Client: Which surface does this minibinder cover on its target, a bacterial SRPBCC domain-containing protein?

Target sequence: MTTHPQAAPQRSITFERTYPSSLDDVWELWTTKDGIESWWGPEGFTVTVHEMDLRPGGLLRYAMTATAPEQVAGMKQAGLPLSSEVQVTYTDVTPQRRLAYTHRVDFIHGVTPYDVSTVIELQPSGQGVRMSVTSGAMHNEEWSKRASMGMESQLGRLAKRLQR

Starting binder sequence: MKTLKELLEEFKRGVVGSIHQGLLANSEKINELLKAVAEIDKLVREHGELHKVFEEEQKKIFGSAESLKEFVKELKKAVQ

Backbone model:
């Protein structure tokens, strides 16, 4: 009987945040078209949701469009499209408790495409809500570091949206 | 065998993918990356002989402005 060597576990990264907001408010920012469009996307880009099928196996399909003047100018100078579609696939939708999805990393030269998961968990915390976000590791430490910096920036935008 | 034009378009899709997946921390990093991409685009369009250098150096890209600046440096060296 031949066994395969056990691979070292890939390290995931967990972010935890506590908000004075209601659980419903945080859940809605992750699970509605208006919610996602209000905070998702890199700085200088606007998100437009085309499809949001909130069930395991369902798609979140959206466009990211450069809209801040500097990003618009930069995309044009680089000969890049101002707008492109992105999609992720939901893997868990447990209302007001857990949301999970995967996205495919297929744009890195010399790296075999793979999926990265993101899991969001919400629970009551005093008069507010505690959120944890866990992202799977990318194919190496440098890329994982960049992904974690990007997620931290993104969660800062979520926090600002919850403030008003 | 991919042409230089096809390699450039593949490279540009990777840049877009890096931006869209939030792999850059802020607007300044995105803008630094876009400036480097514009320089690469210009060099490739002006210098058709860059095919081999492009293909070899593309393997070293890590989706950052810093790695793209190194890519620009190697392309410029190849056309001197």
């Amino acid at each position: 009987m031949t066994t395969h060597p056990q691979a070292a576990p890939q390290r995931s990264i967990t972010f935890e945040r506590t908000y004075p907001s209601s659980l419903d408010d945080v859940w809605e920012l992750w699970t509605t078209k208006d919610g996602i469009e209000s905070w998702w996307g890199p700085e200088g880009f606007t998100v437009t949701v085309h499809e949001m099928d909130l069930r395991p196996g369902g798609l979140l399909r959206y466009a990211m469009t450069a809209t801040a003047p500097e990003q618009v100018a930069g995309m044009k100078q680089a000969g890049l499209p101002l707008s492109s579609e992105v999609q992720v696939t939901y893997t868990d939708v447990t209302p007001q408790r857990r949301l999970a999805y995967t996205h495919r990393v297929d744009f890195i030269h010399g790296v075999t495409p793979y999926d990265v998961s993101t899991v969001i968990e919400l629970q009551p915390s005093g008069q507010g809500v505690r959120m944890s976000v866990t992202s799977g590791a990318m194919h190496n430490e440098e890329w994982s570091k960049r992904a974690s910096m990007g997620m931290e920036s993104q969660l800062g935008r979520l926090a600002k949206r919850l403030q008003r | 065998m991919k042409t230089l034009k096809e390699l450039l378009e593949e490279f540009k899709r990777g840049v877009v993918g890096s931006i869209h997946q939030g792999l850059l921390a802020n607007s300044e990093k995105i803008n630094e990356l876009l400036k480097a991409v514009a320089e690469i685009d210009k060099l490739v369009r002006e210098h058709g002989e860059l095919h081999k250098v492009f293909e070899e150096e593309q393997k070293k890209i890590f989706g950052s402005a810093e790695s793209l600046k190194e890519f620009v440096k190697e392309l410029k060296k190849a056309v001197q």

Consultant: The 80-residue helical binder covers a largely hydrophobic surface that includes target F45, M64, M75, L80, V86, F107 and W143, alongside polar residues such as E43, H109 and R146. All structures and outcomes here are computed, and no experiment supports what they say about binding. Each variant carries mutations in the binder and is compared with the baseline, the best design so far.

Client: What does D41→L do in helix 2?

Consultant: The modelled interface is essentially unchanged, so the baseline stays. Aspartate and leucine both merely graze target A78, which probably leaves the new hydrophobic side chain little to bury itself against.

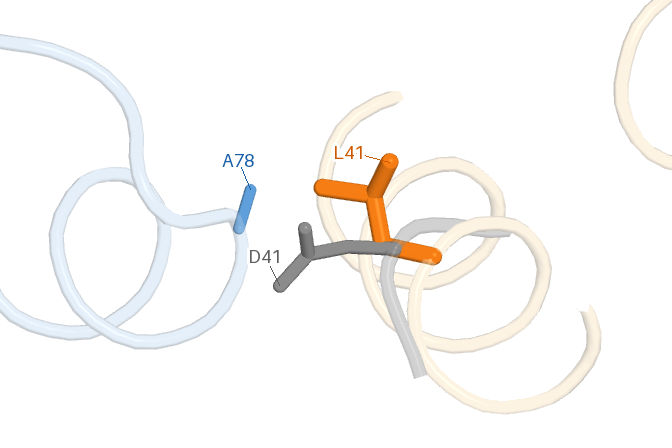
D41→L near target A78, with the old side chain gray, the new one orange and the target blue. In every panel, a dashed line is a polar contact in that particular model; the description keeps to bonds found in a majority of the models.

Client: And V16→F in helix 1 with L34→V in helix 2?

Consultant: The modelled interface deteriorates sharply, and the pair is dropped. In the baseline, V16 rests on target L80, and L34 on target G74 and M75. The variant cannot be placed reliably, so its contacts are unknown. Phenylalanine may crowd one site or valine underfill the other, but their effects cannot be separated.

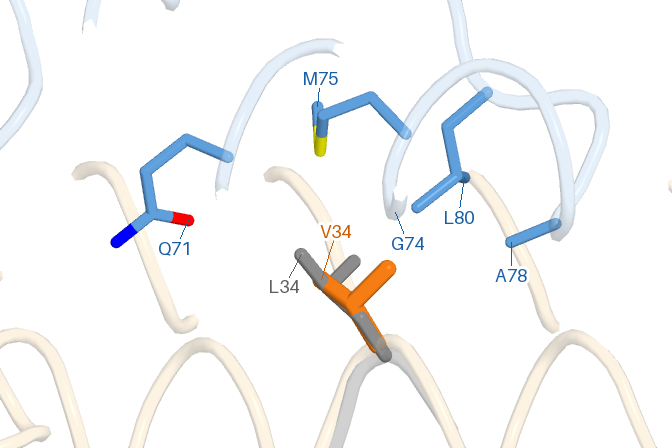
L34→V with target Q71, G74, M75, A78 and L80.

Client: How does K12→Q in helix 1 fare?

Consultant: It is expected to reduce affinity, so lysine stays. Glutamine lies against target L80 just as lysine does, and binder F62 even gains contact with target H109. The contacts do not explain the decline, though the lost positive charge may matter.

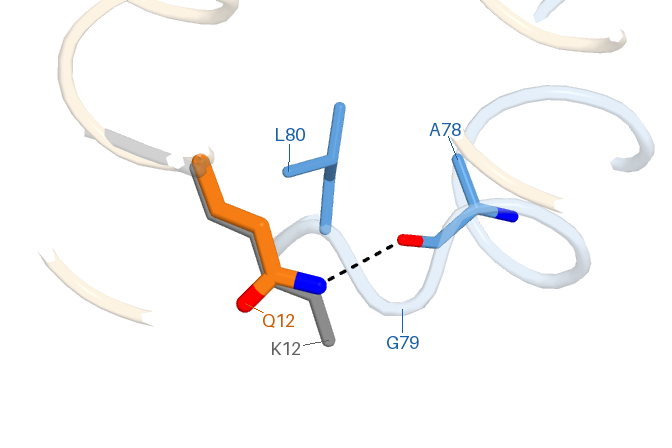
K12→Q beside target A78, G79 and L80.

Client: What about V15→M in helix 1 with S64→W in a loop?

Consultant: A large reduction in affinity is expected, and neither is kept. Position 15 only brushes target L80 either way. Serine 64 hydrogen-bonds to target R146, whereas tryptophan hardly reaches it. Target H109 also loses binder Q58 while gaining F62. The missing hydrogen bond is a plausible cause, but neither mutation is isolated.

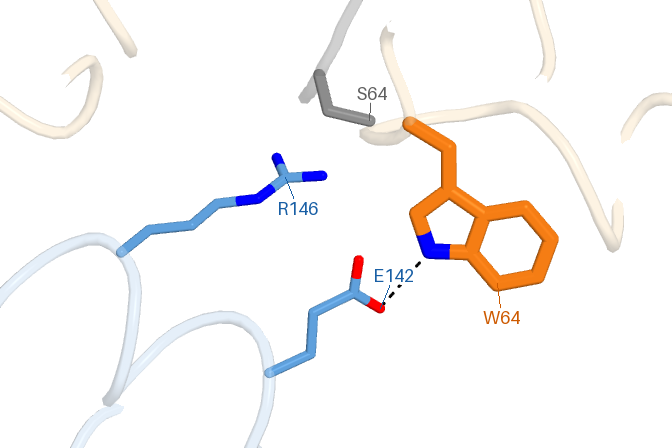
S64→W near target E142 and R146.

Client: What follows from K59→T in helix 3?

Consultant: Predicted affinity holds steady, as does the baseline. Threonine settles against target H109, which lysine only skims, and binder F62 adds contacts with target I108 and H109. Extra contact alone need not mean a better interface.

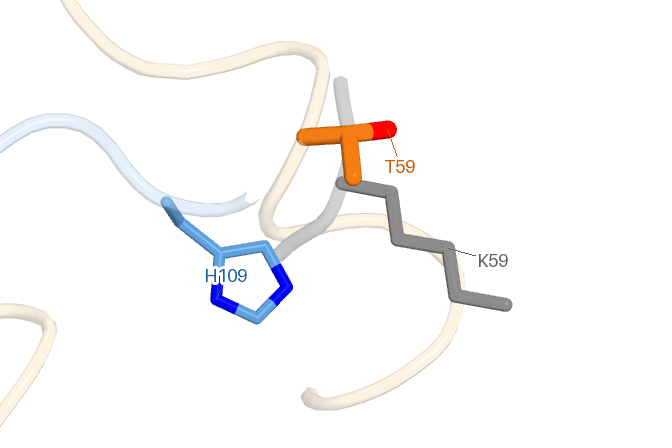
K59→T beside target H109.

Client: And K12→L, back in helix 1?

Consultant: The modelled interface deteriorates severely, so this is discarded. Leucine might seem suited to lysine's neighbour, target L80, yet no dependable bound arrangement emerges. Since glutamine also falls short, lysine's reach or charged tip may matter beyond its hydrophobic stem.

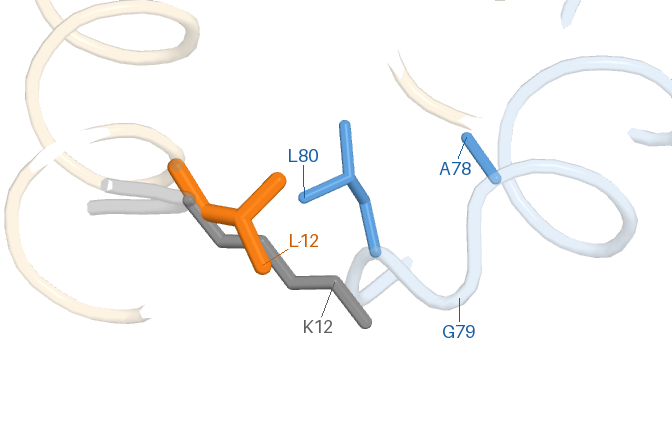
K12→L beside target A78, G79 and L80.

Client: What does K29→E do in helix 2?

Consultant: It is expected to enhance affinity and becomes the baseline. Neither side chain makes lasting contact with the target here. Elsewhere, binder K12 gains a hydrogen bond to the target A78 backbone, and the binder G63 backbone gains one to target R146, while binder S27 loses its side-chain bond to target E43. The charge reversal may act indirectly, through electrostatics or a shift in seating.

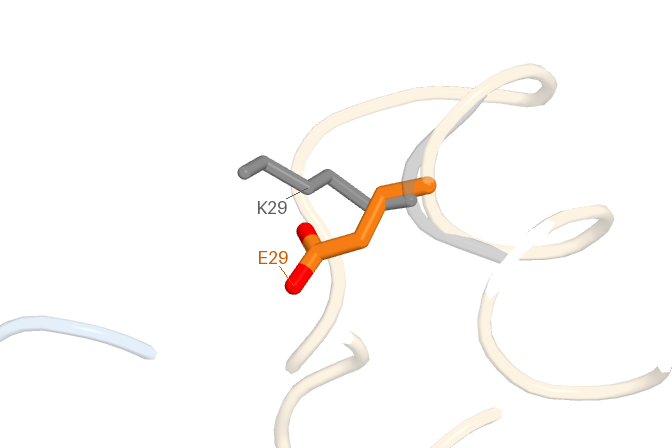
K29→E, with no target residue close enough to draw.

Client: How about S27→N with I30→Y, both in helix 2?

Consultant: The modelled interface deteriorates, and both are left behind. Asparagine adds a hydrogen bond to serine's contact with target E43, but tyrosine keeps only target P42 of isoleucine's partners, losing F45. Hydrogen bonds from binder K12, Q21 and A25 to target A78, R104 and S153, respectively, also vanish. The bulky ring may displace the binder, although asparagine could contribute.

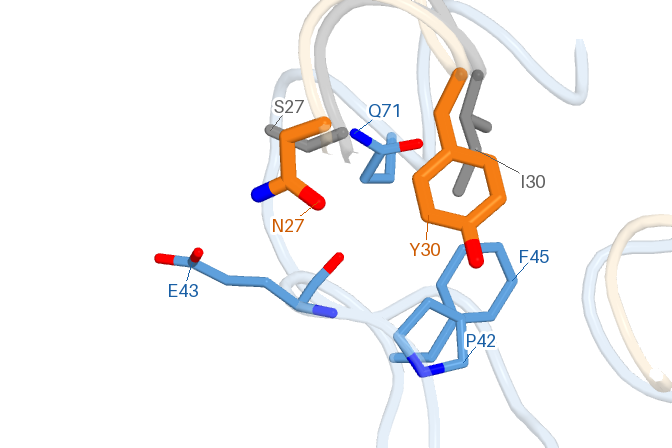
I30→Y and S27→N with target P42, E43, F45 and Q71.

Client: And K2→T near the N terminus with Q58→S in helix 3?

Consultant: No real change in affinity is expected, and the baseline stands. Both K2's faint contact with target H109 and Q58's closer one disappear, suggesting that neither bears much load.

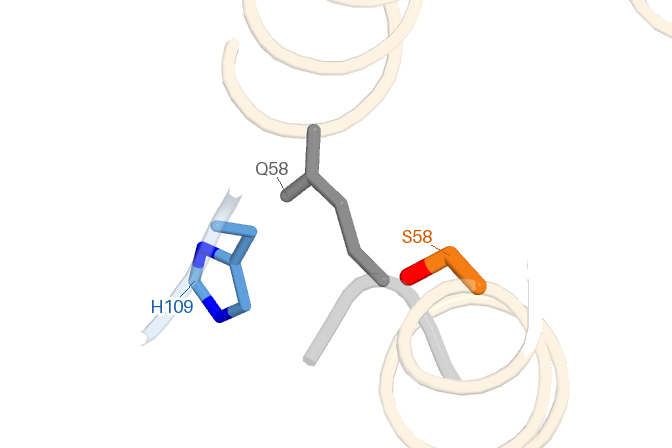
Q58→S near target H109.

Client: What if Q58→S comes with I30→Q in helix 2?

Consultant: The modelled interface stays level, so neither is adopted. Serine 58 scarcely meets target H109. Glutamine 30 trades hydrophobic contact with target P42 and F45 for hydrogen bonds to target Q71 and the E43 backbone. Binder Q21 and A25 lose their bonds to target R104 and S153, so gains and losses may cancel.

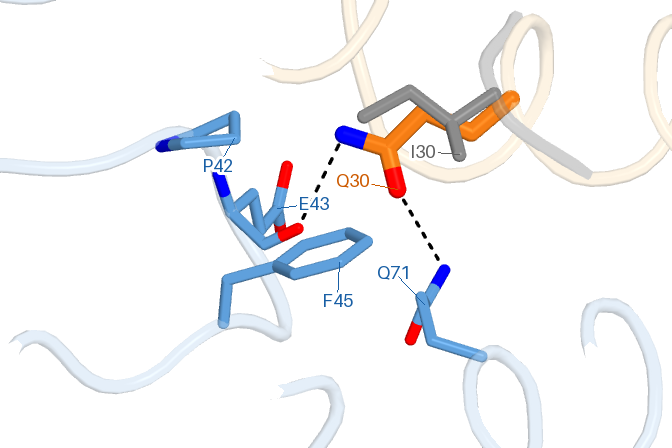
I30→Q with target P42, E43, F45 and Q71.

Client: What happens with H20→N in helix 1 and I61→F in a loop?

Consultant: The modelled interface improves, and both join the baseline. Asparagine retains histidine's contacts with target M64 and V86 and turns contact with target S84 into a hydrogen bond. Phenylalanine, like isoleucine, leans on target W143. Neighbouring binder F62 gains target E142 and R146, while binder G63 loses its bond to R146. A compact amide seems suited to a hydroxyl amid hydrophobic residues, but either mutation could be responsible.

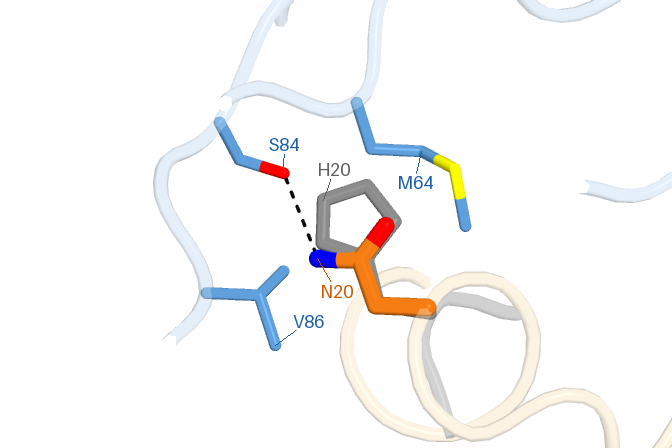
H20→N with target M64, S84 and V86.

Client: And H51→K in helix 3?

Consultant: Expected affinity is about the same, and histidine remains. Neither residue engages the target consistently, which probably explains the indifference.

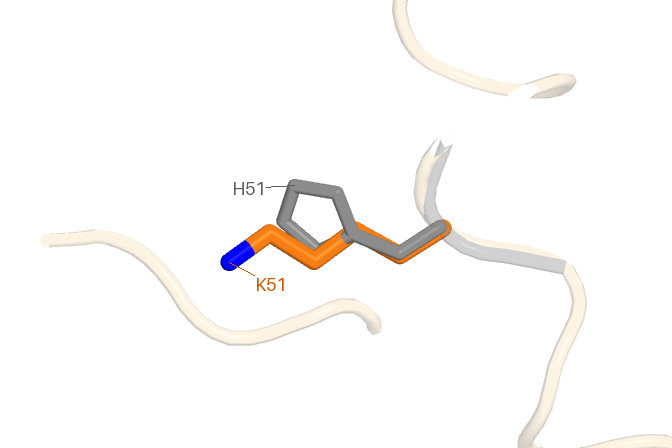
H51→K, with no target residue near enough to show.

Client: How do L24→K in a loop and L34→H in helix 2 fare?

Consultant: Together they are expected to reduce affinity and are set aside. Leucine 24 only grazes target R146, but lysine brings a like charge close to it, and binder L23 and F62 lose contact with that arginine. Histidine 34 preserves leucine's contacts with target G74 and M75 and adds a hydrogen bond to Q71. Repulsion is a reasonable inference, though a polar ring at 34 could also cost something.

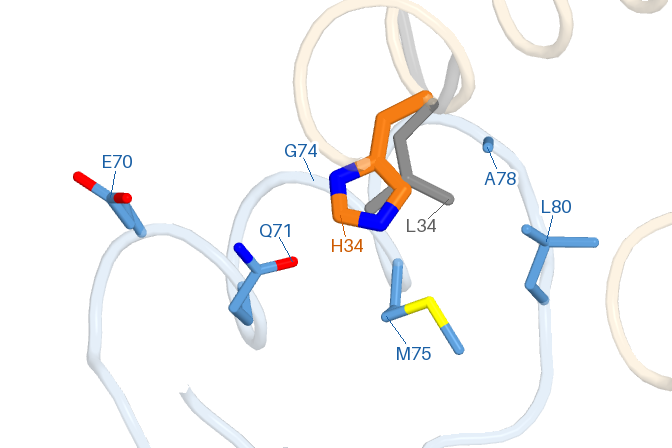
L34→H with nearby target residues, including Q71, G74 and M75.

Client: What about Q21→R in helix 1?

Consultant: The modelled interface is comparable, so the baseline keeps glutamine. Arginine still lies against target H103 and F107 but lacks the hydrogen bonds to H103 and the R104 backbone. Those bonds appear dispensable here.

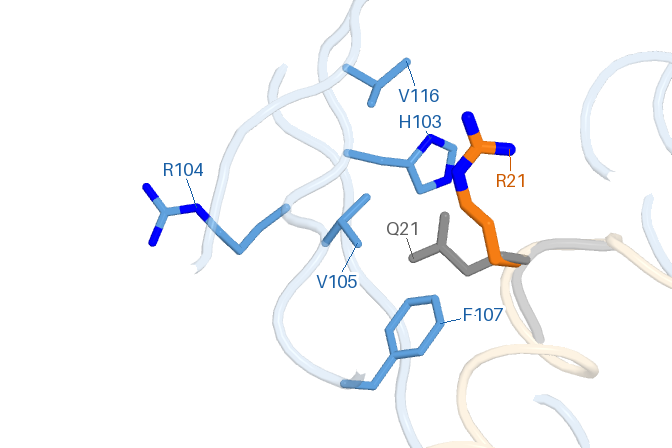
Q21→R with target H103, R104, V105, F107 and V116.

Client: And I30→L in helix 2?

Consultant: Predicted affinity hardly moves, and isoleucine stays. Leucine holds target F45 but releases P42. Binder I19 gains target M75, while binder A25 loses its bond to target S153 and F62 its contact with target R146. A similarly sized hydrophobic residue seems an even trade.

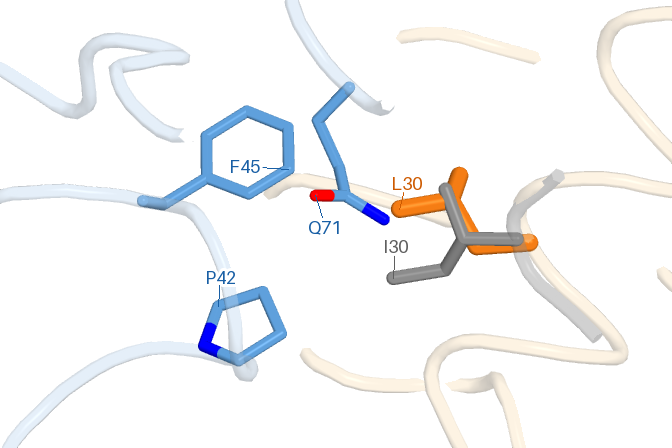
I30→L with target P42, F45 and Q71.

Client: What comes of Q21→S in helix 1 with F62→L in a loop?

Consultant: The modelled interface neither improves nor deteriorates appreciably, leaving the baseline in place. Serine retains target F107 but gives up H103 and R104. Leucine retains target E142 and W143 but gives up R146. The surviving contacts may be enough for these smaller side chains.

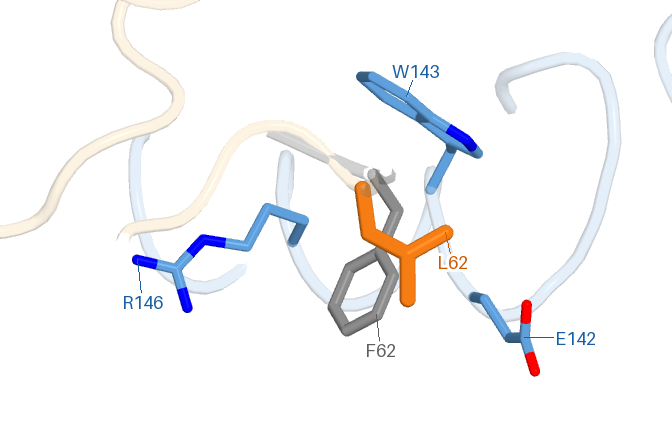
F62→L with target E142, W143 and R146.

Client: How about E10→P in helix 1 with A38→M in helix 2?

Consultant: Affinity is expected to stay similar, and neither is carried forward. Proline touches target H109 without glutamate's hydrogen bond, and methionine keeps alanine's contact with target Q77 but not A78. Binder R13 and G14 newly engage target F107, the latter through a backbone hydrogen bond. That may offset the losses and proline's usual cost in a helix.

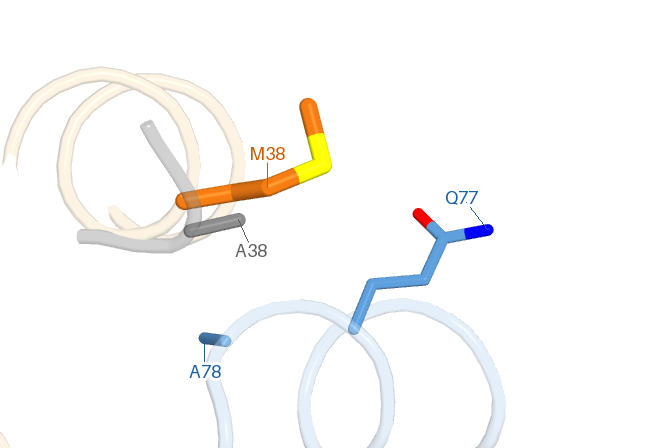
A38→M beside target Q77 and A78.

Client: And A25→L in a loop with L68→A in helix 4?

Consultant: This pair is expected to enhance affinity and enters the baseline. Position 25 keeps its backbone hydrogen bond to target S153, and the longer leucine now reaches target M149. Position 68 has no persistent target contact either way. The new hydrophobic contact is the likelier explanation, though no variant isolates it.

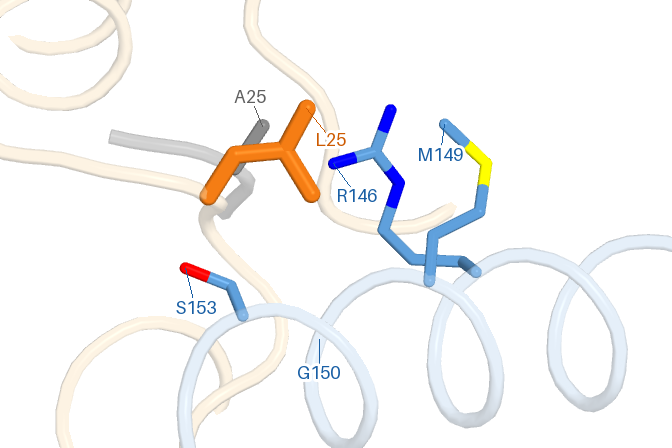
A25→L with target R146, M149, G150 and S153.

Client: Which design comes out best overall?

Consultant: The one combining H20→N, A25→L, K29→E, I61→F and L68→A. Its interface is confidently modelled and greatly improved over the start. In this complex, binder E29 also forms a salt bridge with target R146.

Final binder sequence: MKTLKELLEEFKRGVVGSINQGLLLNSEEINELLKAVAEIDKLVREHGELHKVFEEEQKKFFGSAESAKEFVKELKKAVQ

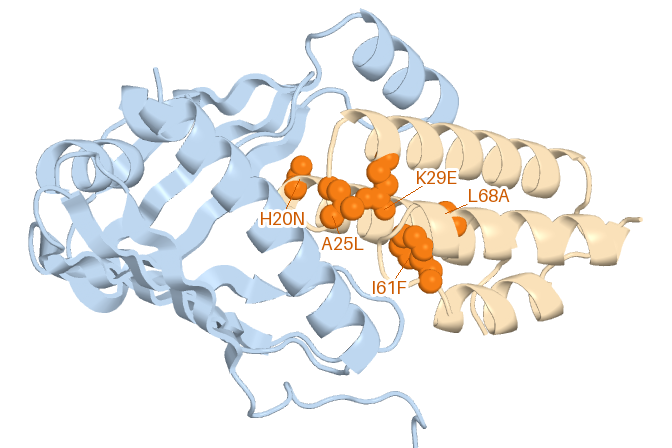
The final complex, with the target pale blue, the binder pale orange and side chains differing from the start as orange spheres.

Client: So what does this target want from a binder?

Consultant: The predictions favor a hydrophobic face of moderately sized side chains. Binder V16 sits on target L80 and P81, I19 and I30 on target F45, L34 on target G74 and M75, L23 on target W143 and A147, and L25 on target M149. Binder F62 also covers target W143, though leucine appears acceptable there.

Among polar residues, they favor lysine at 12, and the best design has a small amide at 20 for target S84, N31 for target E70 and Q71, and an acid at 29 for target R146. Binder positions 21, 41, 51, 58 and 59 tolerate the replacements tried, and 30 accepts leucine or glutamine.

They argue against replacing K12 with glutamine or leucine. With less certainty, because the mutations come in pairs, they also disfavor bulky aromatics at 16, 30 and 64, a shorter or polar residue at 34, and a positive charge at 24 beside target R146.